Fitting an antibody to an Imm33-like protein

A protein surface that mixes greasy side chains with charged ones poses a chemical problem: a binder has to cover the first kind without stripping water from the second and leaving them unpaired. The target here, an Imm33-like domain-containing protein from Chromobacterium, offers such a surface, spread across strands and loops. The binder is an antibody Fv with a heavy and a light chain.

The target sequence: MQNSQEQIEICQKYSSEIIAPDDGEMIAIALETIGQLPIRGIRTFKQDGDNISWFFYCGDFSEAPDFFKPMHLSHLNEYLPEVMKYLCLEPGYKFMVDPYGFEDVWKEI

The starting design: VH: QVQLVQSGAEVKKPGASVKVSCKASGYFFLARSIHWVRQAPGQGLEWMGYILPIEDKIKYNEKFKGKATMTSDTSASTAYMELSSLRSDDTAVYYCARRKQTLNLFDYWGQGTTVTVSS VL: DIVMTQSPSTLSASVGDRVTITCKASQSIDTNVAWYQQKPGKAPKLLISDASTLESGVPSRFSGSGSGTEFTLTISSLQPDDFATYFCQQYYSDPVTFGQGTKLEIK

Predicted starting complex, target first:
């Protein structure tokens, strides 16, 4: 996946290295939460053999084992266009956003 | 499989602090809460609180607020609990445990870390 | 806080015996009870959830029952491996709380 200007600007704004997901990378998404607020994203550290670093959900988190579903990254824009600008934030970053201007982006210390 | 491996036993004097680690493997560390439970000598189990890394959410049992500080390091898949201003009645075995799904009961436990506070 | 009271505190029994351990909650907690086995120097092991659901790998001689305020753990034919301390736990409301334990000793 090629970086957009907006992705670069978000990384610069929050002092992140620019780390694009791999072309074949999957994401994890809580599909049943789409439509709730805020929209949340978490980028984890991949281990050897992992194909997922990004996790997205809306509203409240659940530890239910089927809460997250795998999805090809190429489909993410169809479901959560609001998160596309954050995709190059380096592992360890988290965000919360809403359509009314709220944006919170931080890195786990 | 799922493992929680804790740091080794500690002997401390009153007034000191101690930081216990709990390294998780075999599951997505970020997406599951890690709970801390203590067991004083000859006593039952007391729930101390949890950390849920995905939300940066920490909840303390009121009894342990100000005594315990819970943190995590997602890059190392490790949870920590620091006990401050140690007293002799802080002597106990401290366990980390993983919450089972959405229910506050615990399917996997660390081996326990014995903290002994004596003058 | 919800208080979980176990009885008896200590139970002496022989291999082959049927034993029952009781746990009483200070208020109704539906079936939100777990039972744990703990051997000396070891972490607790989850045996039963939801008052009666046997966890994977737990021998069928273990069973649980109850709802509301009174709960039981039963071992139908005691084996040498079963001598341990047993704890009930409520997870109906925070903070979760444990019973004080029942030590099951060899007679």
């Amino acid at each position: 996946m090629q970086n957009s200007q907006e992705q670069i600007e978000i990384c610069q704004k929050y002092s992140s290295e620019i780390i694009a997901p791999d072309d074949g990378e999957m994401i994890a998404i809580a599909l049943e939460t789409i439509g709730q607020l805020p929209i949340r994203g978490i980028r984890t550290f991949k281990q050897d053999g992992d194909n997922i670093s990004w996790f997205f959900y809306c509203g409240d988190f659940s530890e239910a084992p089927d809460f997250f579903k795998p999805m090809h990254l190429s489909h993410l824009n169809e479901y959560l266009p609001e998160v596309m600008k954050y995709l190059c934030l380096e592992p360890g970053y988290k965000f919360m956003v809403d359509p009314y201007g709220f944006e919170d982006v931080w890195k786990e210390i | 499989q799922v493992q929680l491996v804790q740091s080794g036993a500690e002997v401390k004097k009153p007034g000191a602090s101690v930081k216990v680690s709990c390294k998780a493997s075999g599951y997505f560390f970020l997406a599951r809460s890690i709970h801390w439970v203590r067991q004083a000598p000859g006593q039952g189990l007391e729930w101390m609180g949890y950390i849920l890394p995905i939300e940066d959410k920490i909840k303390y049992n009121e009894k342990f607020k100000g005594k315990a500080t819970m943190t995590s390091d997602t890059s190392a898949s490790t949870a920590y609990m620091e006990l401050s201003s140690l007293r002799s009645d802080d002597t106990a075995v401290y366990y980390c445990a993983r919450r089972k799904q959405t229910l506050n009961l615990f399917d996997y436990w660390g081996q326990g870390t014995t903290v002994t506070v004596s003058s | 806080d919800i208080v979980m009271t176990q009885s008896p505190s200590t139970l002496s029994a022989s291999v082959g015996d049927r034993v029952t351990i009781t746990c009483k909650a200070s208020q109704s907690i539906d079936t939100n009870v777990a039972w744990y086995q703990q051997k000396p120097g070891k972490a607790p092991k989850l045996l039963i959830s939801d008052a009666s659901t046997l966890e994977s790998g737990v021998p069928s001689r273990f069973s649980g029952s109850g709802s509301g305020t009174e709960f039981t753990l039963t071992i139908s034919s005691l084996q040498p491996d079963d001598f341990a301390t047993y704890f009930c736990q409520q997870y109906y409301s925070d903070p979760v709380t444990f019973g004080q334990g029942t030590k099951l000793e060899i007679k």

Every structure and binding effect below comes from computation rather than measurement. A script chooses the edits, and each design is made from the running best and compared with it. Numbering runs sequentially along each chain, not by an antibody scheme. Binder residues carry their chain's name, and all others belong to the target.

Does heavy D56F leave the starting design's predicted binding intact? No, it impairs it. The edit replaces an acid in CDR-H2, the second heavy-chain binding loop, with an aromatic ring. Neither version can be placed reliably on the target, so contacts cannot explain the difference.

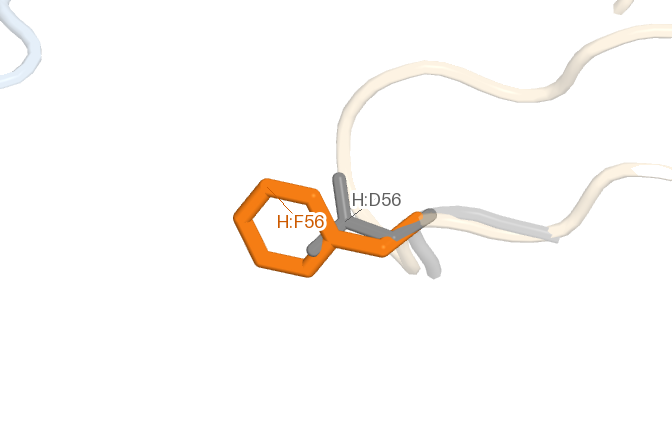
Heavy D56F, old side chain in gray overlaid on the new pose in orange, with no target residue (blue in other close-ups) near enough to draw. Each close-up shows one of several predicted models, with close polar atoms joined by dashes; the description keeps to bonds found in a majority of the models.

Do heavy A31S, L52F, P53W and E55D together weaken or strengthen binding? They are predicted to weaken it. CDR-H1 gains a hydroxyl, while CDR-H2 gains bulky rings and a shorter acid. The docking remains uncertain, no single edit can be blamed, and the start stays the running best.

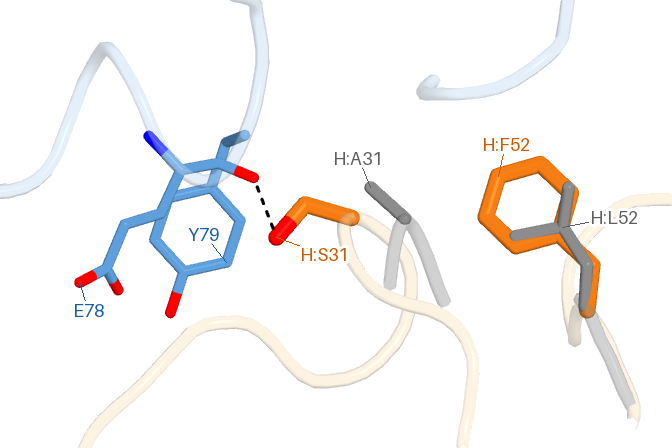
Heavy A31S and L52F near target Glu78 and Tyr79, with the old binder laid onto the new pose.

Is the heavy T102D design predicted to bind more strongly? Yes, and it becomes the running best. The complex now has a well-defined arrangement. Heavy Asp102, in CDR-H3, rests against the target loop at Ser62 and Glu63, hydrogen bonding to the serine and to the glutamate's backbone. A carboxylate is a good hydrogen bond acceptor, which presumably outweighs the cost of sitting near the negative charge of Glu63.

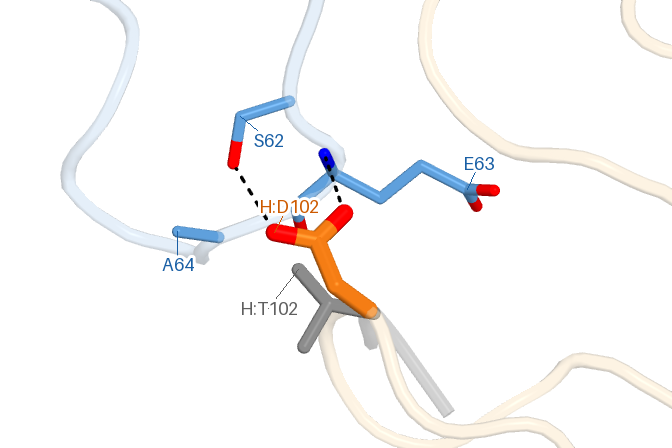
Heavy T102D beside target Ser62, Glu63 and Ala64.

Does heavy D102N affect binding? It seems to: predicted binding weakens greatly. Asparagine has almost the shape of aspartate but no charge, and the antibody no longer docks convincingly. This suggests that the bonds to Ser62 and the Glu63 backbone depend on the carboxylate itself.

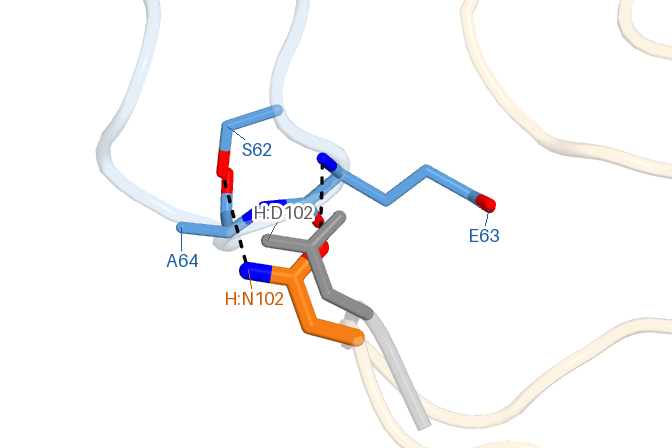
Heavy D102N beside target Ser62, Glu63 and Ala64.

Would heavy L52V bind any differently from the running best? Yes, far more weakly in the prediction. Heavy Leu52, in CDR-H2, lies against the ring of Phe61. Valine is a carbon shorter and may not reach it, though the new complex is too uncertain to show this.

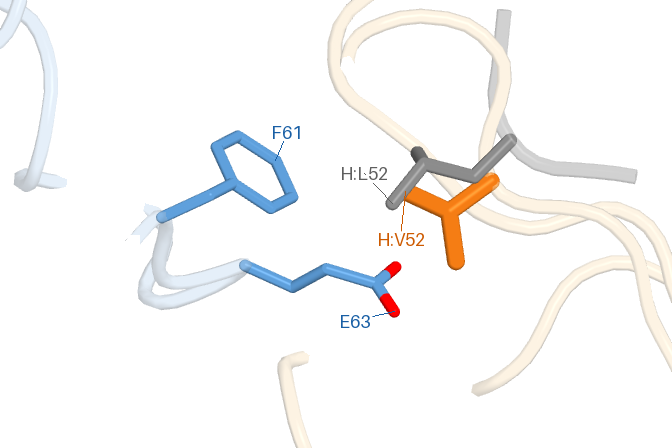
Heavy L52V with target Phe61 and Glu63.

Does heavy E55D leave binding intact? No, predicted binding is badly impaired. Heavy Glu55 also leans on Phe61, and with aspartate there is no dependable placement. Since the charge is unchanged, the extra length of glutamate is probably what counts.

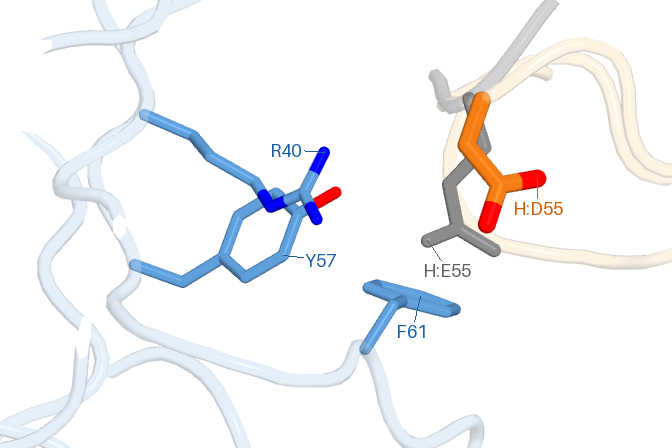
Heavy E55D with target Arg40, Tyr57 and Phe61.

Does heavy R32K weaken or strengthen binding? Neither; the prediction is steady, and the edit is not kept. Heavy Arg32, in CDR-H1, forms a salt bridge with Glu63. Lysine instead hydrogen bonds to that residue's backbone, while heavy Phe28 picks up contact with Asp50. The gains may roughly offset the loss.

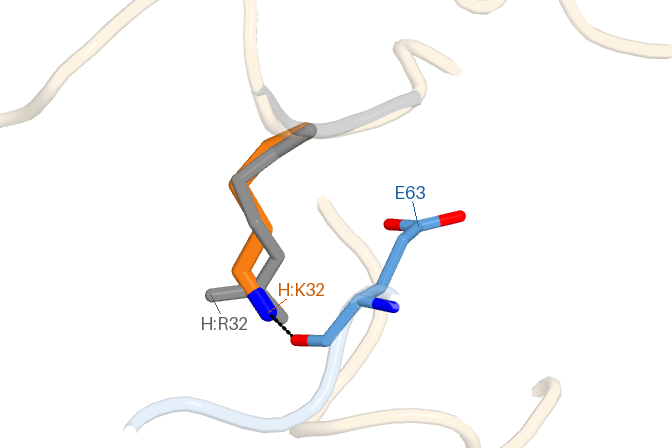
Heavy R32K next to target Glu63.

Is the design with heavy F28G and D56E predicted to bind more strongly? No, it appears to bind far more weakly. In the running best, heavy Phe28 meets Phe55, and heavy Asp56 forms a salt bridge with Lys94 and a hydrogen bond to Trp106. Removing the ring or lengthening the acid could each spoil the fit, but the edits come together and leave no clear binding mode to inspect.

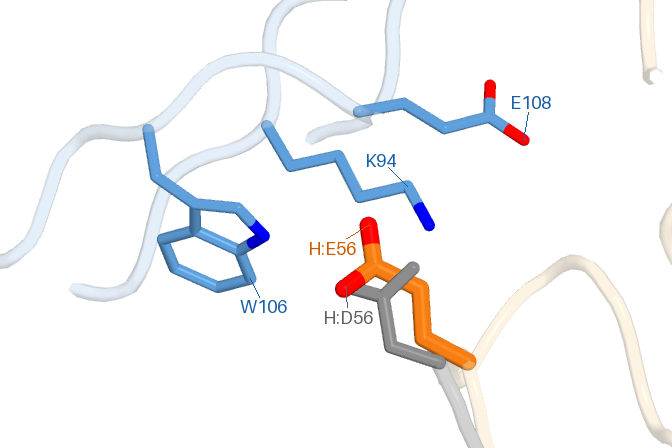
Heavy D56E laid onto the earlier pose, with target Lys94, Trp106 and Glu108.

Do heavy L30D, P53A, D56E and D102T affect binding? They seem to: computed binding falls sharply, and the antibody's position becomes uncertain. Heavy Leu30 normally sits among Ile42, Thr44 and Phe55, a largely nonpolar setting ill suited to an acid. Heavy Pro53 bonds to Lys94 through its backbone, which alanine would make more flexible. The other edits alter the acids facing Lys94 and Ser62, so any of them could contribute.

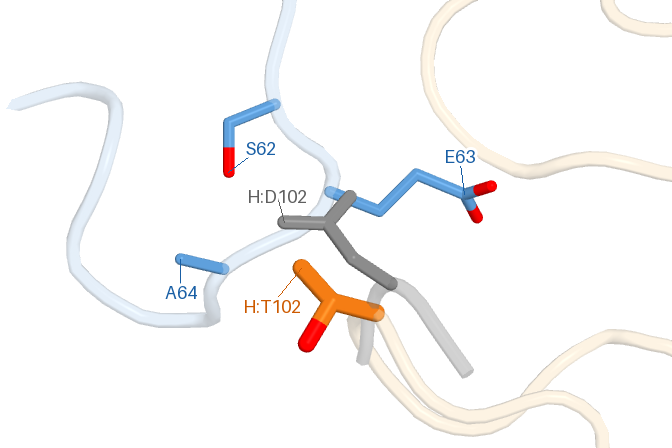
Heavy D102T beside target Ser62, Glu63 and Ala64.

Would heavy D102Y leave the antibody binding any differently? Yes, it is expected to bind much more weakly. Tyrosine puts a large neutral ring where a small acid bonds to Ser62 and the Glu63 backbone, and no trustworthy complex emerges. Like threonine and asparagine, it lacks the carboxylate that this position seems to favor.

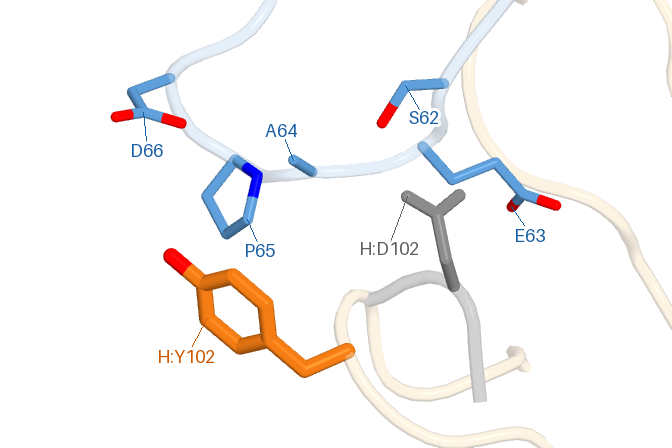
Heavy D102Y laid onto the earlier pose, along the target stretch from Ser62 to Asp66.

Does heavy Q101G leave binding intact? Yes, and the prediction improves, so the edit joins heavy T102D in the running best. Heavy Gln101 rests on Pro65, whereas glycine only grazes Glu63, Ala64 and Pro65. Meanwhile heavy Arg32 adds a hydrogen bond to the Glu63 backbone. Dropping a side chain may let CDR-H3 and its neighbors settle more comfortably around the target loop.

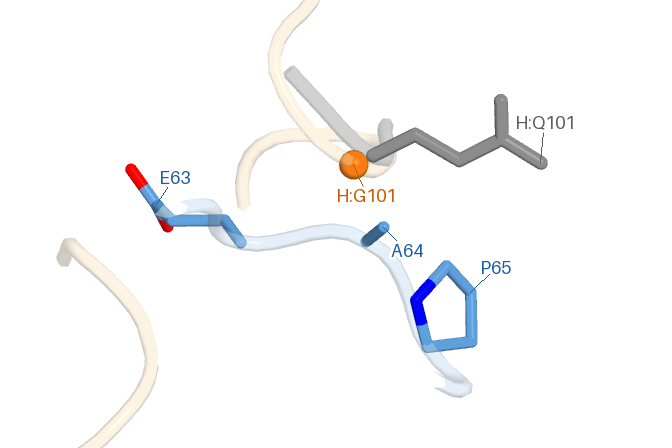
Heavy Q101G with target Glu63, Ala64 and Pro65.

Do heavy L30H, R32S, L52F and R99M weaken or strengthen binding? They weaken it greatly in the prediction, leaving the docking unresolved. Heavy Arg32 and heavy Arg99, in CDR-H3, both form salt bridges with Glu63, which serine and methionine cannot do. The design also brings a polar ring toward Ile42 and Phe55, and more bulk toward Phe61. The lost charges are a plausible cause, but are not tested separately here.

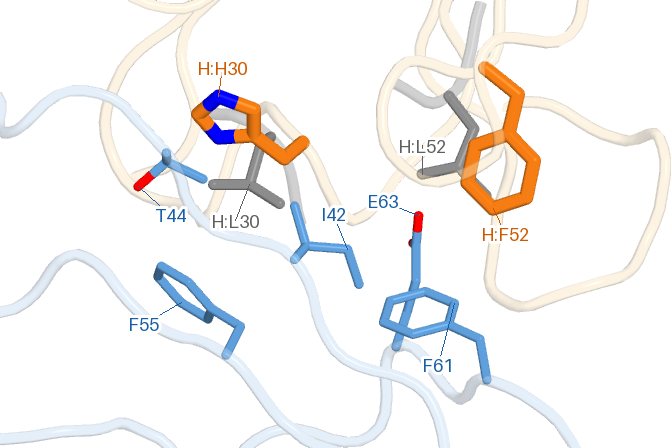
Heavy L30H and L52F with target Ile42, Thr44, Phe55, Phe61 and Glu63.

Is the heavy A31H design predicted to bind more strongly? No, it appears to bind far more weakly. Heavy Ala31, in CDR-H1, tucks against Phe68. Histidine touches Phe55 as well, but neighboring heavy Leu30 loses contact with Thr44. The larger, more polar side chain probably crowds this aromatic patch: touching more residues need not mean fitting better.

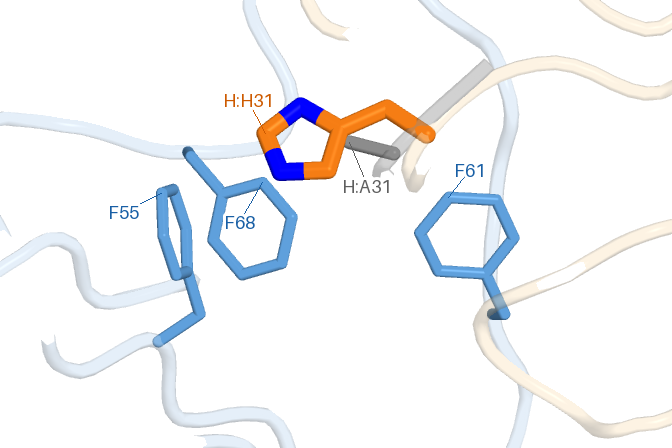
Heavy A31H among target Phe55, Phe61 and Phe68.

Do heavy F28I, L30I, R32K and R99K affect binding? They seem to: predicted binding improves, and all four enter the running best. Heavy Ile28 still meets Phe55, heavy Ile30 still covers Ile42, Thr44 and Phe55, and heavy Lys99 preserves the salt bridge with Glu63. Heavy Lys32 keeps the backbone bond to Glu63 but gives up its salt bridge, and heavy Thr74, in the framework, gains contact with Glu108. These modest shifts do not clearly explain the gain.

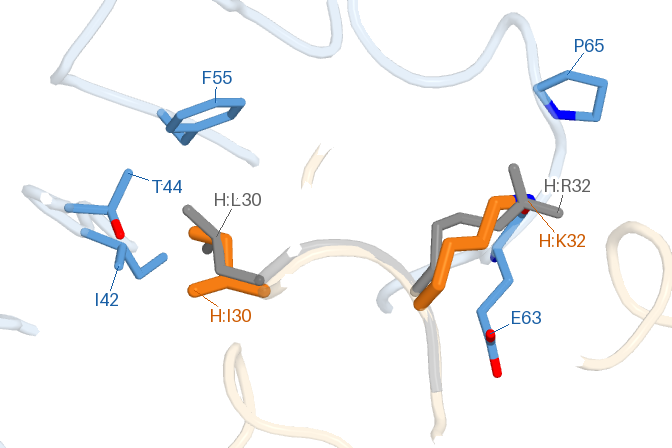
Heavy L30I and R32K with target Ile42, Thr44, Phe55, Glu63 and Pro65.

Would heavy I28F and K32R leave the antibody binding any differently? Yes, it is predicted to bind far more strongly, and both edits are kept. Heavy Phe28 spans Ile52 as well as Phe55, heavy Arg32 regains its salt bridge with Glu63, and heavy Tyr27 and Phe29 gain backbone hydrogen bonds to Gln47. The two edits share the credit. Because they undo half of the previous change, they also show that heavy L30I and R99K are favorable as a pair.

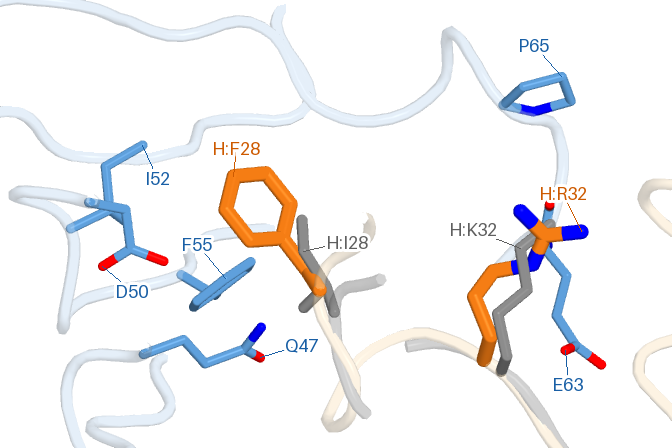
Heavy I28F and K32R with target Gln47, Asp50, Ile52, Phe55, Glu63 and Pro65.

Does heavy Y27F leave binding intact? Yes, the prediction is essentially untouched, and the running best keeps its tyrosine. This CDR-H1 position bonds to Gln47 through the backbone with either ring, which likely makes the hydroxyl dispensable. Heavy Arg32 loses its bond to the Glu63 backbone and heavy Asp102 no longer presses against Glu63, at no evident cost.

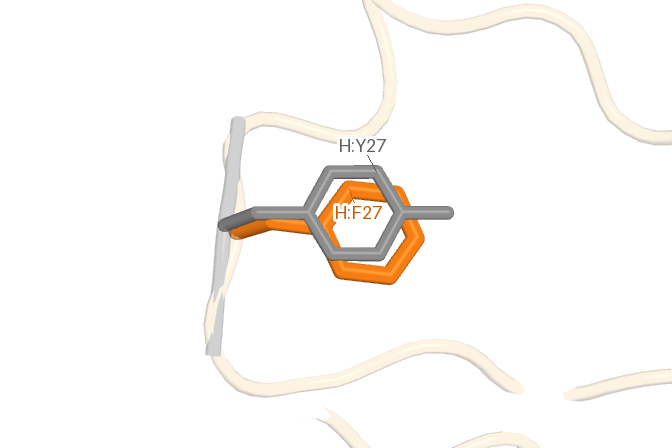
Heavy Y27F, with no target residue near enough to draw.

Does heavy D56L weaken or strengthen binding? It weakens predicted binding severely, and the antibody has no settled position. Leucine is close to aspartate in shape but can neither pair with Lys94 nor accept a hydrogen bond from Trp106 through its side chain. Phenylalanine also fares worse here, suggesting that a greasy group cannot replace these polar contacts.

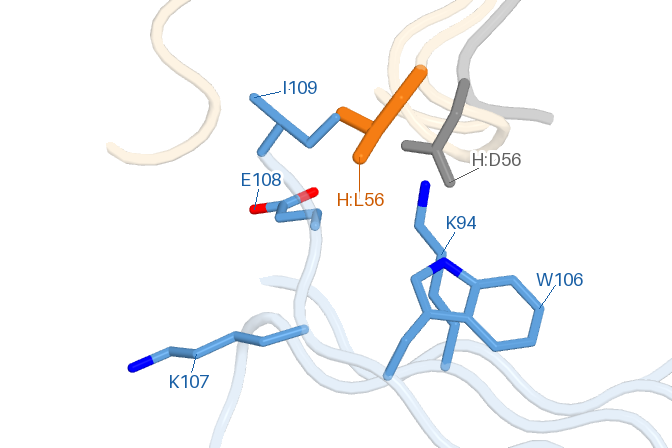
Heavy D56L laid onto the earlier pose, near target Lys94, Trp106 and Glu108.

Is the heavy R32T design predicted to bind more strongly? No, it appears to bind much more weakly. Threonine only brushes Glu63, where arginine makes a salt bridge and a backbone hydrogen bond. Heavy Ala31 gains contact with Phe61, while heavy Thr74 no longer rests against Glu108. Since lysine is tolerated, the position seems to need a long, positive side chain that can reach Glu63.

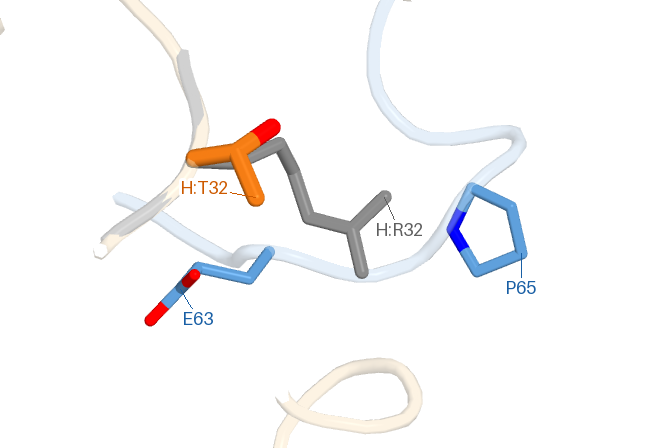
Heavy R32T with target Glu63 and Pro65.

The best design overall is the one reached with heavy I28F and K32R. It differs from the start by heavy L30I, R99K, Q101G and T102D, and is predicted to bind far more strongly, with a confidently modelled interface.

Its sequence: VH: QVQLVQSGAEVKKPGASVKVSCKASGYFFIARSIHWVRQAPGQGLEWMGYILPIEDKIKYNEKFKGKATMTSDTSASTAYMELSSLRSDDTAVYYCARKKGDLNLFDYWGQGTTVTVSS VL: DIVMTQSPSTLSASVGDRVTITCKASQSIDTNVAWYQQKPGKAPKLLISDASTLESGVPSRFSGSGSGTEFTLTISSLQPDDFATYFCQQYYSDPVTFGQGTKLEIK

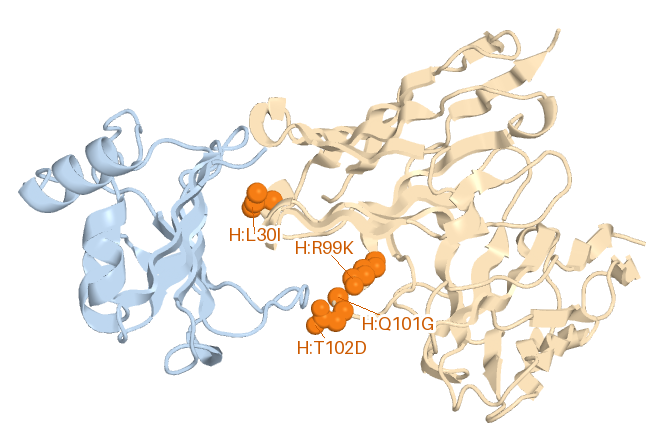
The whole final complex, target in pale blue and binder in pale orange, with side chains that differ from the start as orange spheres.

What the predictions favor is an interface carried by the heavy chain, with much of its polar chemistry gathered around Ser62 and Glu63. That means aspartate at heavy 102, long positive side chains at heavy 32 and 99 (arginine and lysine in the best design), and glycine rather than glutamine at heavy 101. Heavy Ser33 also bonds to Glu63, though it is never varied. A second polar anchor pairs heavy Asp56 with Lys94 and Trp106.

The target's greasy surface appears to want closely sized partners: phenylalanine at heavy 28 for Ile52 and Phe55, a branched hydrocarbon at heavy 30 for Ile42, Thr44 and Phe55, and a small alanine at heavy 31 for Phe68. Heavy Leu52, Glu55 and the unvaried heavy Ile54 gather around Phe61.

The predictions argue against neutral replacements at heavy 102, hydrophobic ones at heavy 56, a short neutral residue at heavy 32 and histidine at heavy 31. They also disfavor shortening heavy 52 or 55, where even the loss of a single carbon is costly.